# Mutating a minibinder against a bacterial THUMP domain-containing protein

The target is a bacterial THUMP domain-containing protein.

Target sequence: MKVEDPIGFLETIHNLVTEDPHLLHILSRVVPATKTFDFKTADEFEENVTKAVLSWLPKIADRSFHVRMHRRGLKTQLSSQIEEHLLDEELLRALEENGKSGEITFEDPDAIISVETVGERAGLSLWTRDDLRRYPFLGMD

Starting binder sequence: MSRRERRRERERREERGRFHLPLGGISIDFRDDITLDMLPEMREAILLIMYDGAKMSDEELNDEIMREIDDFIDDAERRIRAR

Backbone model:
């Protein structure tokens, strides 16, 4: 299942935390996935994840960004470091091909692309600086 | 060590201490300093997130999902008692 209205979701969580601030003493991070897919192999993962992040190219053009990947749950053949590097390079290449600029930045980026895997399923989301400021429970920093 | 590598090592250390629940398309992490008396509140927070945030109906939040939540809380209890 993916979250169809990610901003609506985050706004509801924002309201819950505002009404009951001690929730922040329990929660450290809440992240909805807006794109999801299944995979069996690293090649299948790389094909699908690249397609998914490239669909966000207009949202990162002329901005600073990085891809953040977390492997969770069961053992997997993926390396977060390898996949993050691959995706950063693919995004930079696509930006150049479209005559746009972009910069990989780890401190205070304009946007973060989040990739999480649990077993054979991946979930993706993209969060802007404004999103991260309004929704600190995204926990990207 | 590169900046990316330092960030990843920090993240691995932080993840070892957290309680992570991947429920559907929502990833929920709870703080690493959770105590036994907070477990009912963790469960209620999950339900609020699913009902109010994800707009799940009672039908969608079925017995299988409720069992997954209860298993998560049971695993959290075991980890806390093992501290």
């Amino acid at each position: 299942m993916k979250v169809e209205d990610p901003i609506g979701f985050l706004e509801t969580i924002h309201n819950l935390v505002t009404e009951d601030p001690h929730l922040l003493h329990i929660l450290s991070r809440v992240v909805p996935a807006t794109k999801t897919f299944d995979f069996k192999t690293a090649d299948e993962f790389e094909e699908n994840v690249t397609k998914a992040v490239l669909s966000w190219l207009p949202k990162i053009a002329d901005r600073s960004f990085h891809v953040r990947m977390h492997r969770r749950g069961l053992k997997t053949q993926l390396s977060s470091q390898i996949e993050e590097h691959l995706l950063d390079e693919e995004l930079l290449r696509a930006l150049e091909e479209n005559g746009k600029s972009g910069e990989i930045t780890f401190e205070d980026p304009d946007a973060i692309i989040s990739v999480e895997t649990v077993g054979e399923r991946a979930g993706l989301s993209l969060w802007t600086r404004d999103d991260l400021r309004r929704y600190p429970f995204l926990g990207m920093d | 060590m590169s900046r990316r590598e330092r960030r990843r090592e920090r993240e691995r250390r932080e993840e070892r201490g957290r309680f992570h629940l991947p429920l559907g398309g929502i990833s929920i992490d709870f703080r690493d300093d959770i105590t036994l008396d907070m477990l009912p509140e963790m469960r209620e927070a999950i339900l609020l997130i699913m009902y109010d945030g994800a707009k799940m109906s009672d039908e969608e939040l079925n017995d299988e999902i409720m069992r997954e939540i209860d298993d998560f809380i049971d695993d959290a209890e075991r980890r806390i008692r093992a501290r």

Every structure and binding outcome here is a computational prediction, not a measurement.

## Arg4 to Lys, Gly25 to Phe, Asp29 to Pro

Q: Judge this mutant of the starting binder: does predicted binding drop?

A: Yes, sharply. Binder position 4, in the first helix, loses its salt bridges to target Glu84 and Asp88. Phe25 keeps its loop's backbone hydrogen bonds. Pro29, in the second strand, loses the backbone bond to target Arg29 and the salt bridges to target Arg29 and Arg72. Proline lacks an amide hydrogen, so it plausibly disrupts strand pairing. The starting design remains the parent.

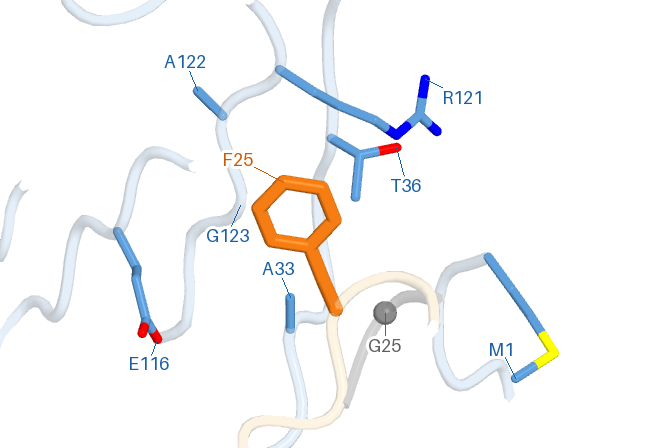
Gly25 to Phe near target Met1 and Ala33, with the old side chain gray, the new one orange and target residues blue. Throughout, dashed lines are the polar contacts of just the one model drawn; only those that persist from model to model count as bonds in the text.

## Glu15 to Ser, His20 to Glu, Gly53 to Tyr

Q: In your opinion, do these mutations push predicted affinity up or down?

A: Neither, it seems. Binder positions 15 and 20 let go of target Arg72, and Glu20 hydrogen-bonds to target His70 instead. Tyr53, in the second helix, settles against target Phe9, Thr12, Ile13 and Leu16. Gains and losses may cancel, and the parent stays.

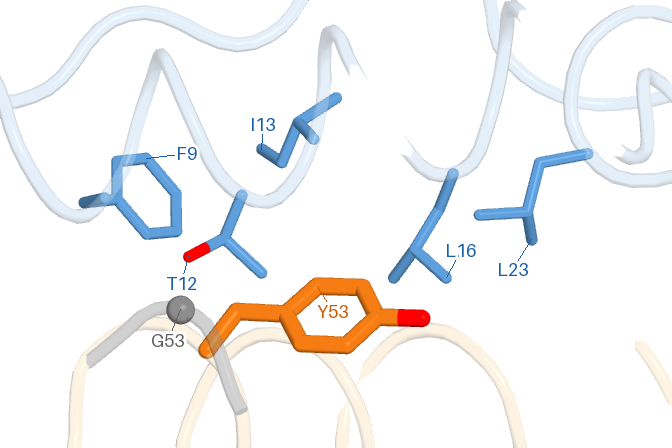
Gly53 to Tyr beside target Phe9, Thr12, Ile13 and Leu16.

## Arg7 to Lys, Met42 to Lys, Leu48 to Glu

Q: Is this mutant predicted to be less sticky toward the target?

A: Yes, much less. Binder Lys7 gains a hydrogen bond to target Gln81, but the binder repositions and its Arg4 loses its salt bridges. Lys42 and Glu48 put second-helix charges near target Ile26 and Leu16, respectively, a likely mismatch with those oily side chains. None is kept.

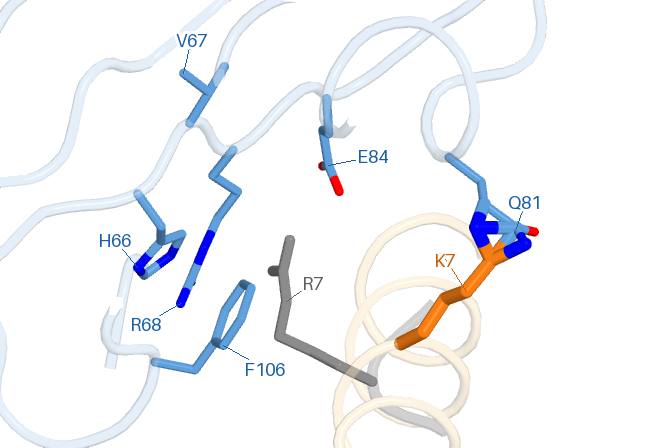
Arg7 to Lys near target Arg68, Gln81 and Glu84.

## His20 to Phe, Asp29 to Glu, Arg31 to Gln

Q: Do these mutations give better predicted affinity than the parent has?

A: Yes, better. Binder Phe20, in the first strand, trades a hydrogen bond to target Arg72 for broader contact with target Arg72, Glu116 and Val118. Glu29 preserves the aspartate's interactions. Gln31, just past the second strand, hydrogen-bonds to the backbone of target Leu24 and Leu27, where arginine reached that of His25. The binder shifts and loses its Arg4 salt bridges, so these appear dispensable. This mutant becomes the parent.

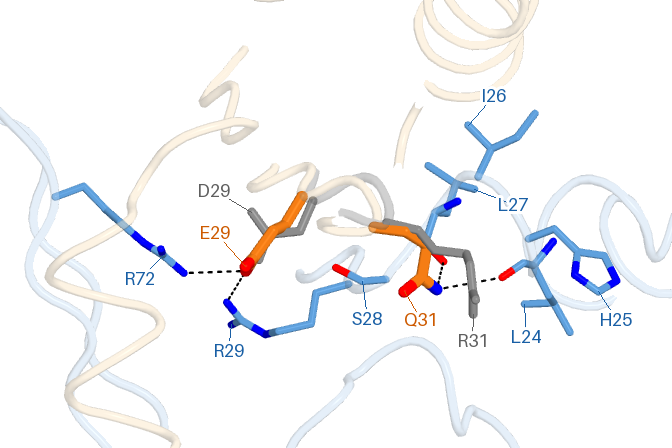
Arg31 to Gln and Asp29 to Glu beside target Leu24 through Arg29, and Arg72.

## Arg12 to Glu, Pro22 to Met, Ile28 to Leu

Q: Judge this mutant: does predicted binding drop?

A: No, it climbs. Binder Pro22 rested on target Val118; the longer, flexible Met22 spreads across target Glu116 to Val118 and Arg121 to Gly123, and its backbone hydrogen-bonds to Arg121. Leu28 sits against target Leu27 and Val30, a closer fit than isoleucine's. Glu12 reaches target Lys75, while binder Glu15 gains a salt bridge to target Arg71. Met22 looks the likeliest contributor, though it is not tested alone. All three enter the new parent.

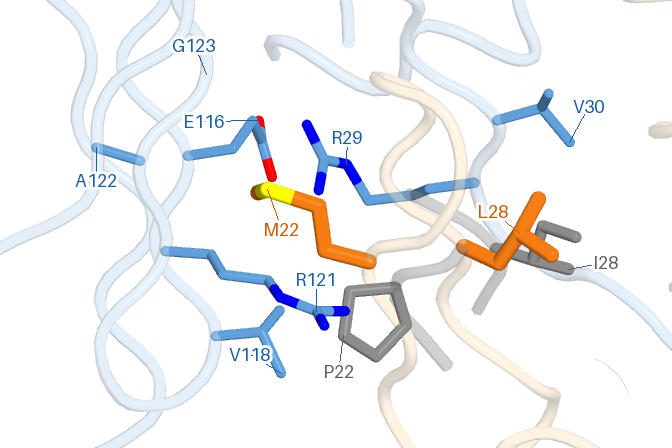
Pro22 to Met and Ile28 to Leu near target Val30, Val118 and Arg121.

## Phe20 to Tyr, Glu29 to Asp, Asp52 to Glu

Q: Would you expect these mutations to move predicted affinity up or down?

A: Apparently neither. Binder Tyr20 keeps the ring's contacts and adds a hydrogen bond to the backbone of target Gly73. Asp29 retains its salt bridges but lies near the like-charged target Glu116. Position 52 stays peripheral. Binder Glu15 loses its salt bridge without evident net cost. The parent stands.

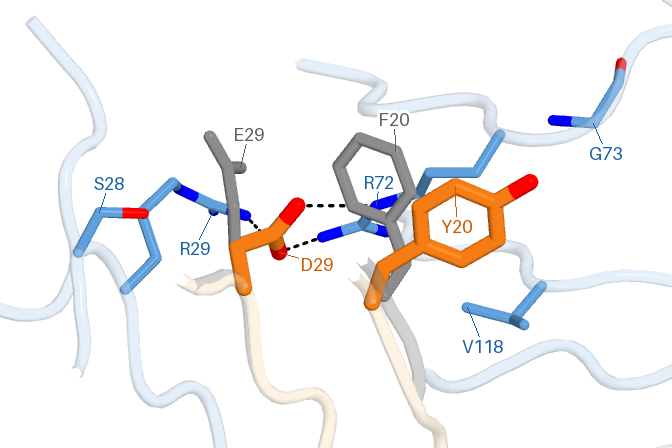
Glu29 to Asp and Phe20 to Tyr near target Arg29, Arg72 and Gly73.

## Glu12 to Arg, Leu28 to Tyr, Asp52 to Glu

Q: Does the binder become less sticky in the prediction?

A: No, about equally sticky. Binder Arg12 leaves target Lys75 for Leu74 and the backbone of Thr76, suggesting that either charge is acceptable here. Tyr28 holds target Leu27 but not Val30, and Glu52 remains at the margin. The parent is retained.

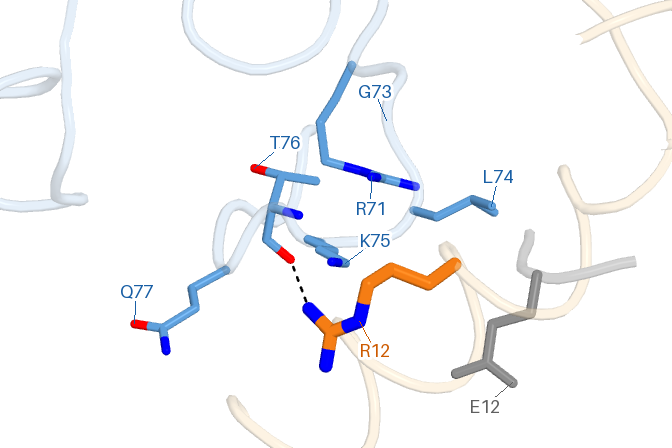
Glu12 to Arg beside target Leu74, Lys75 and Thr76.

## Gly25 to Trp, Leu28 to Glu, Phe30 to Met

Q: Is this mutant's computed affinity better than the parent's?

A: No, far poorer. The binder moves, and its Trp25 meets target Arg72 in place of glycine's backbone pairing with target Ala33. Glu28 and Met30 lose the second strand's hold on target Ile26, Leu27 and Val30. A bulky loop residue and a charge facing hydrophobic surface are both plausible causes. The mutant is dropped.

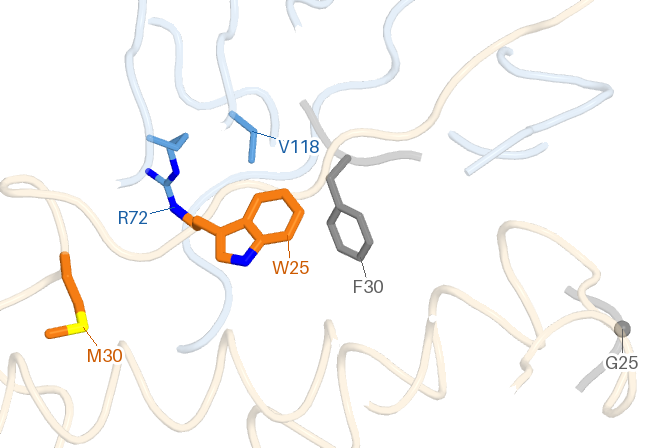
Gly25 to Trp and Phe30 to Met near target Arg72 and Val118, with the old binder overlaid on the new pose.

## Phe30 to Gln, Leu48 to Glu, Glu60 to Asn

Q: Judge these mutations: does modelled binding drop?

A: Yes, steeply. Binder Gln30 makes a backbone hydrogen bond to target Ser28 but gives up the ring's contact with target Ile26 and Leu27. Glu48 still touches target Leu16 but loses Leu23. Loop position 60 was scarcely involved. Polar groups probably serve this hydrophobic patch poorly, and the parent stays.

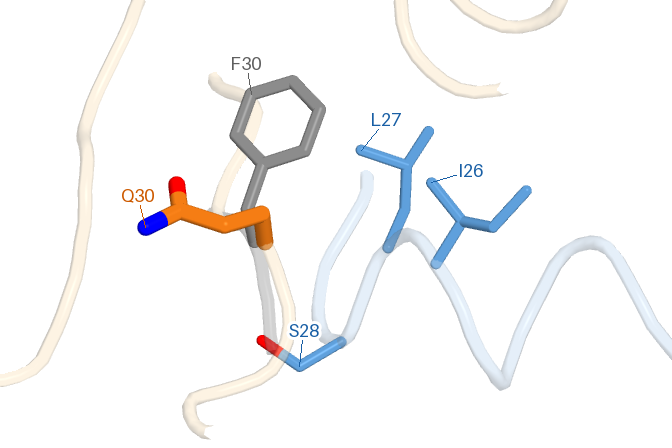
Phe30 to Gln beside target Ile26, Leu27 and Ser28.

## Glu15 to Gln, Leu23 to Tyr, Gln31 to Gly

Q: What is your view: does predicted affinity go up or down?

A: Down. Binder Gly31 keeps the backbone pairing with target Ile26 but has no side chain to bond with target Leu24 and Leu27. Neutral Gln15 loses the salt bridge to target Arg71, and position 23 only grazes the target either way. Since that bridge has vanished harmlessly before, losing Gln31 may matter more. Nothing is carried forward.

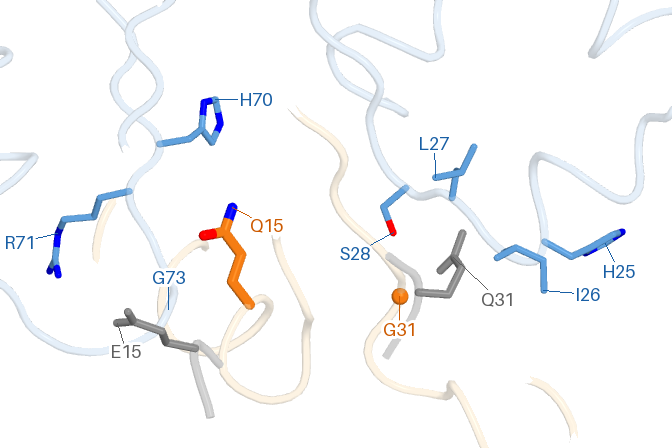
Gln31 to Gly and Glu15 to Gln near target Ile26, Leu27 and Arg71.

## Gly24 to Val, Gln31 to Leu, Met38 to Val

Q: Is this binder expected to be less sticky than the parent?

A: Yes, far less, and the prediction cannot place it reliably, so its contacts are unknown. Leucine cannot supply binder Gln31's side-chain hydrogen bonds, and valine may strain the loop at 24, near the target's N-terminus. Met38 only brushes target His25 and Ile26 in the parent, which is kept.

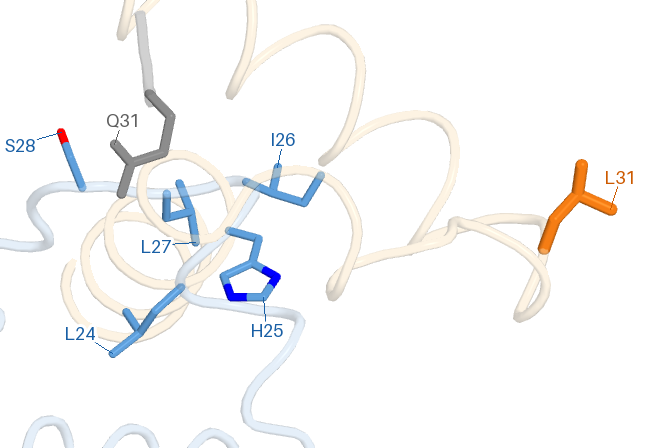
Gln31 to Leu near target Leu24 through Ser28, with the mutant overlaid on the parent's pose.

## Arg7 to Leu, Ile26 to Val, Ile49 to Lys

Q: Do these mutations improve on the parent's predicted affinity?

A: No, it is much poorer. Binder Val26, shorter than isoleucine, keeps target Phe9 but loses Val3. Lys49 keeps target Ile13 but loses Phe9 and Leu27, bringing charge to a hydrophobic cluster. Leu7 adds contact with target Ile82, and binder Arg4 forms new salt bridges, but these seemingly cannot compensate. The parent stands.

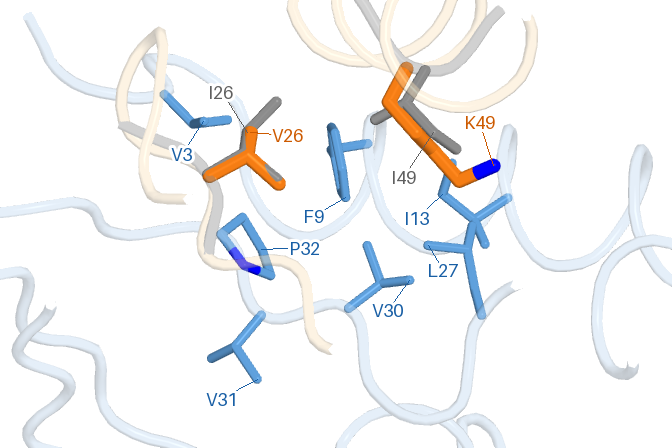
Ile26 to Val and Ile49 to Lys among target Val3, Phe9, Ile13 and Leu27.

## Glu12 to Asp, Leu28 to Met, Ile34 to Met

Q: Judge this mutant: is binding predicted to drop?

A: No, it holds steady. Binder Asp12 exchanges contact with target Lys75 for a salt bridge to Arg71. Met28 keeps target Leu27 but loses Val30, and loop residue Met34 loosens from target Ile26. These swaps preserve chemical character, which may explain the tolerance. The parent is unchanged.

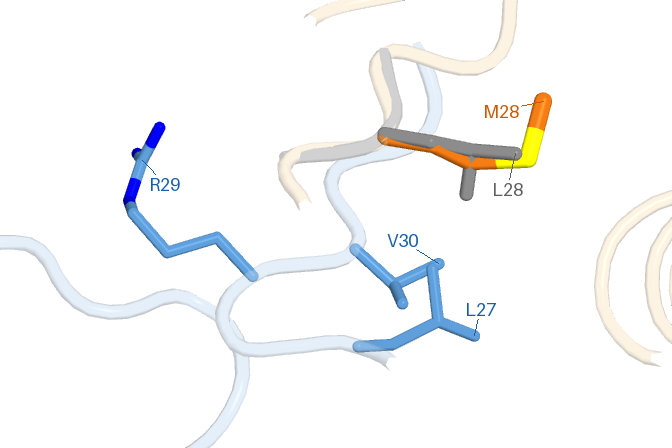
Leu28 to Met beside target Leu27, Arg29 and Val30.

## Glu15 to Gly, Leu21 to Asn, Glu68 to Asn

Q: Which way would you say these mutations push computed affinity?

A: Down. Binder Gly15 loses target Arg71 and Gly73, and third-helix Asn68 loses a salt bridge to target Arg121. Asn21 gives up a faint contact with target Val118, while neighbouring binder Met22 loses its hold on target Arg121 to Gly123. That loosening may contribute, as may glycine's poor helix formation. The mutant is set aside.

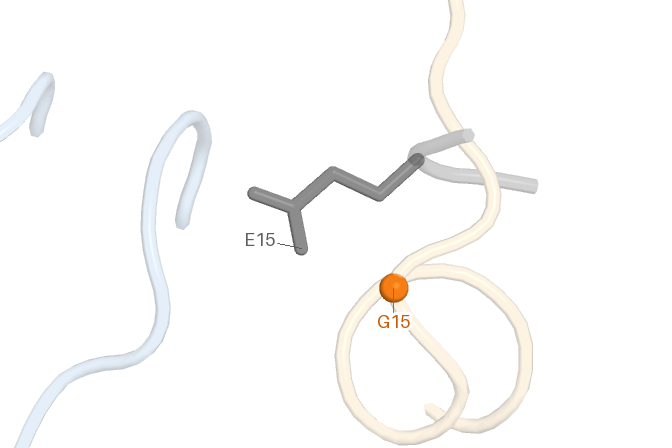
Glu15 to Gly, with the old binder overlaid on the new pose and no target residue close enough to draw.

## Phe20 to His, Asp52 to Thr, Asp75 to Glu

Q: Is this mutant modelled as less sticky?

A: No, similarly sticky. Binder His20 lies against target Arg72 and Val118, as phenylalanine did, and hydrogen-bonds to Arg72. Thr52 meets target Leu16, and position 75 makes no lasting contact. This tolerance suggests that Phe20 alone does not explain the earlier gain. The parent remains.

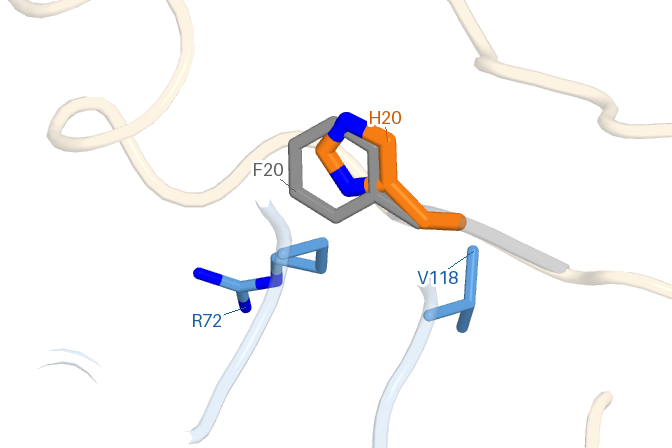
Phe20 to His beside target Arg72 and Val118.

## Glu12 to His, Gly53 to Arg, Lys55 to Gly

Q: Does this mutant have better predicted affinity than the parent?

A: No, poorer. Binder His12 only skims the target around Lys75, and loop residue Gly55 loses a slight contact with target Thr12. Arg53 actually gains target Met1, Phe9 and the backbone of Lys2, so contacts do not readily explain the decline. Tyrosine was tolerated at 53, making charge a likelier problem than size. None is kept.

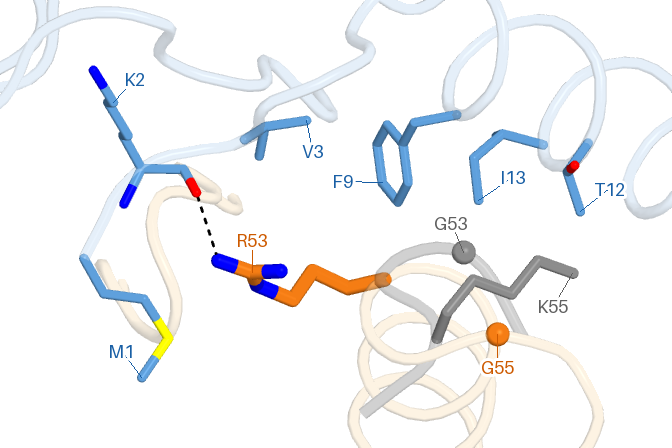
Gly53 to Arg and Lys55 to Gly near target Met1, Lys2, Phe9 and Thr12.

## Glu12 to Arg, Phe20 to Tyr, Glu29 to Asp

Q: Judge this combination: does predicted binding drop?

A: No, it stays level. Binder Arg12 moves from target Lys75 to Leu74, Tyr20 keeps target Arg72 and Val118, and Asp29 preserves the strand pairing and salt bridges. Each was tolerated in an earlier mutant, and together they leave the parent in place.

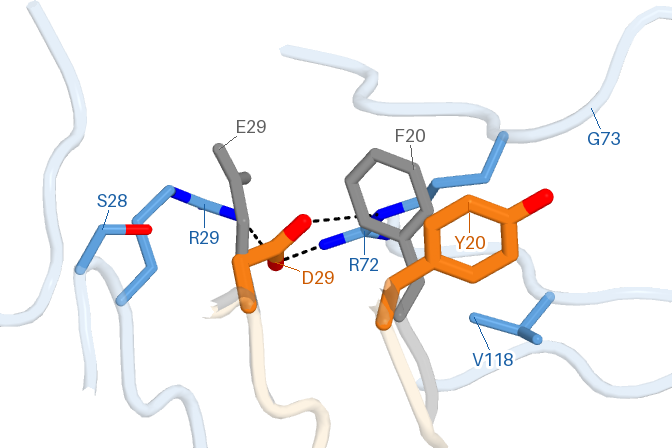
Glu29 to Asp and Phe20 to Tyr near target Arg29, Arg72 and Val118.

## The resulting design

The best design carries Arg12 to Glu, His20 to Phe, Pro22 to Met, Ile28 to Leu, Asp29 to Glu and Arg31 to Gln. It is predicted to bind better than the start, with a confidently modelled interface.

Final binder sequence: MSRRERRREREEREERGRFFLMLGGISLEFQDDITLDMLPEMREAILLIMYDGAKMSDEELNDEIMREIDDFIDDAERRIRAR

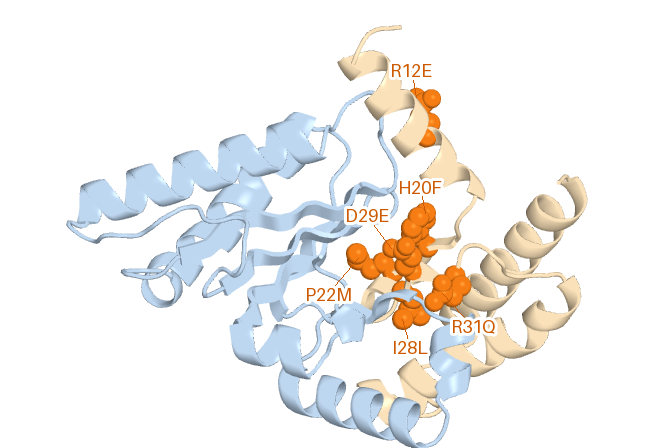
The final complex, with the target pale blue, the binder pale orange and the changed side chains as orange spheres.

## What this target wants

The predictions favor a binder whose residues 25 to 31 pair, backbone to backbone, with the target between Ile26 and Ala33. They favor an acid at binder position 29, facing target Arg29 and Arg72, and glutamine at 31, bonding to the target backbone.

Alongside, they favor hydrophobic binder residues Ile26, Phe30, Leu48 and Ile49 covering target Val3, Phe9, Ile13, Leu16, Leu23, Ile26 and Leu27. Binder position 28 accepts leucine, methionine or tyrosine. On the first strand, Met22 suits the surface around target Val118 and Arg121, and position 20 accepts several rings. Positions 12 and 52 are permissive.

Mutations always come in groups, so individual blame is inferred. Still, the predictions argue against proline at binder position 29, bulk at 24 or 25, charge at 28, 48 or 49, and replacing Phe30 or Gln31.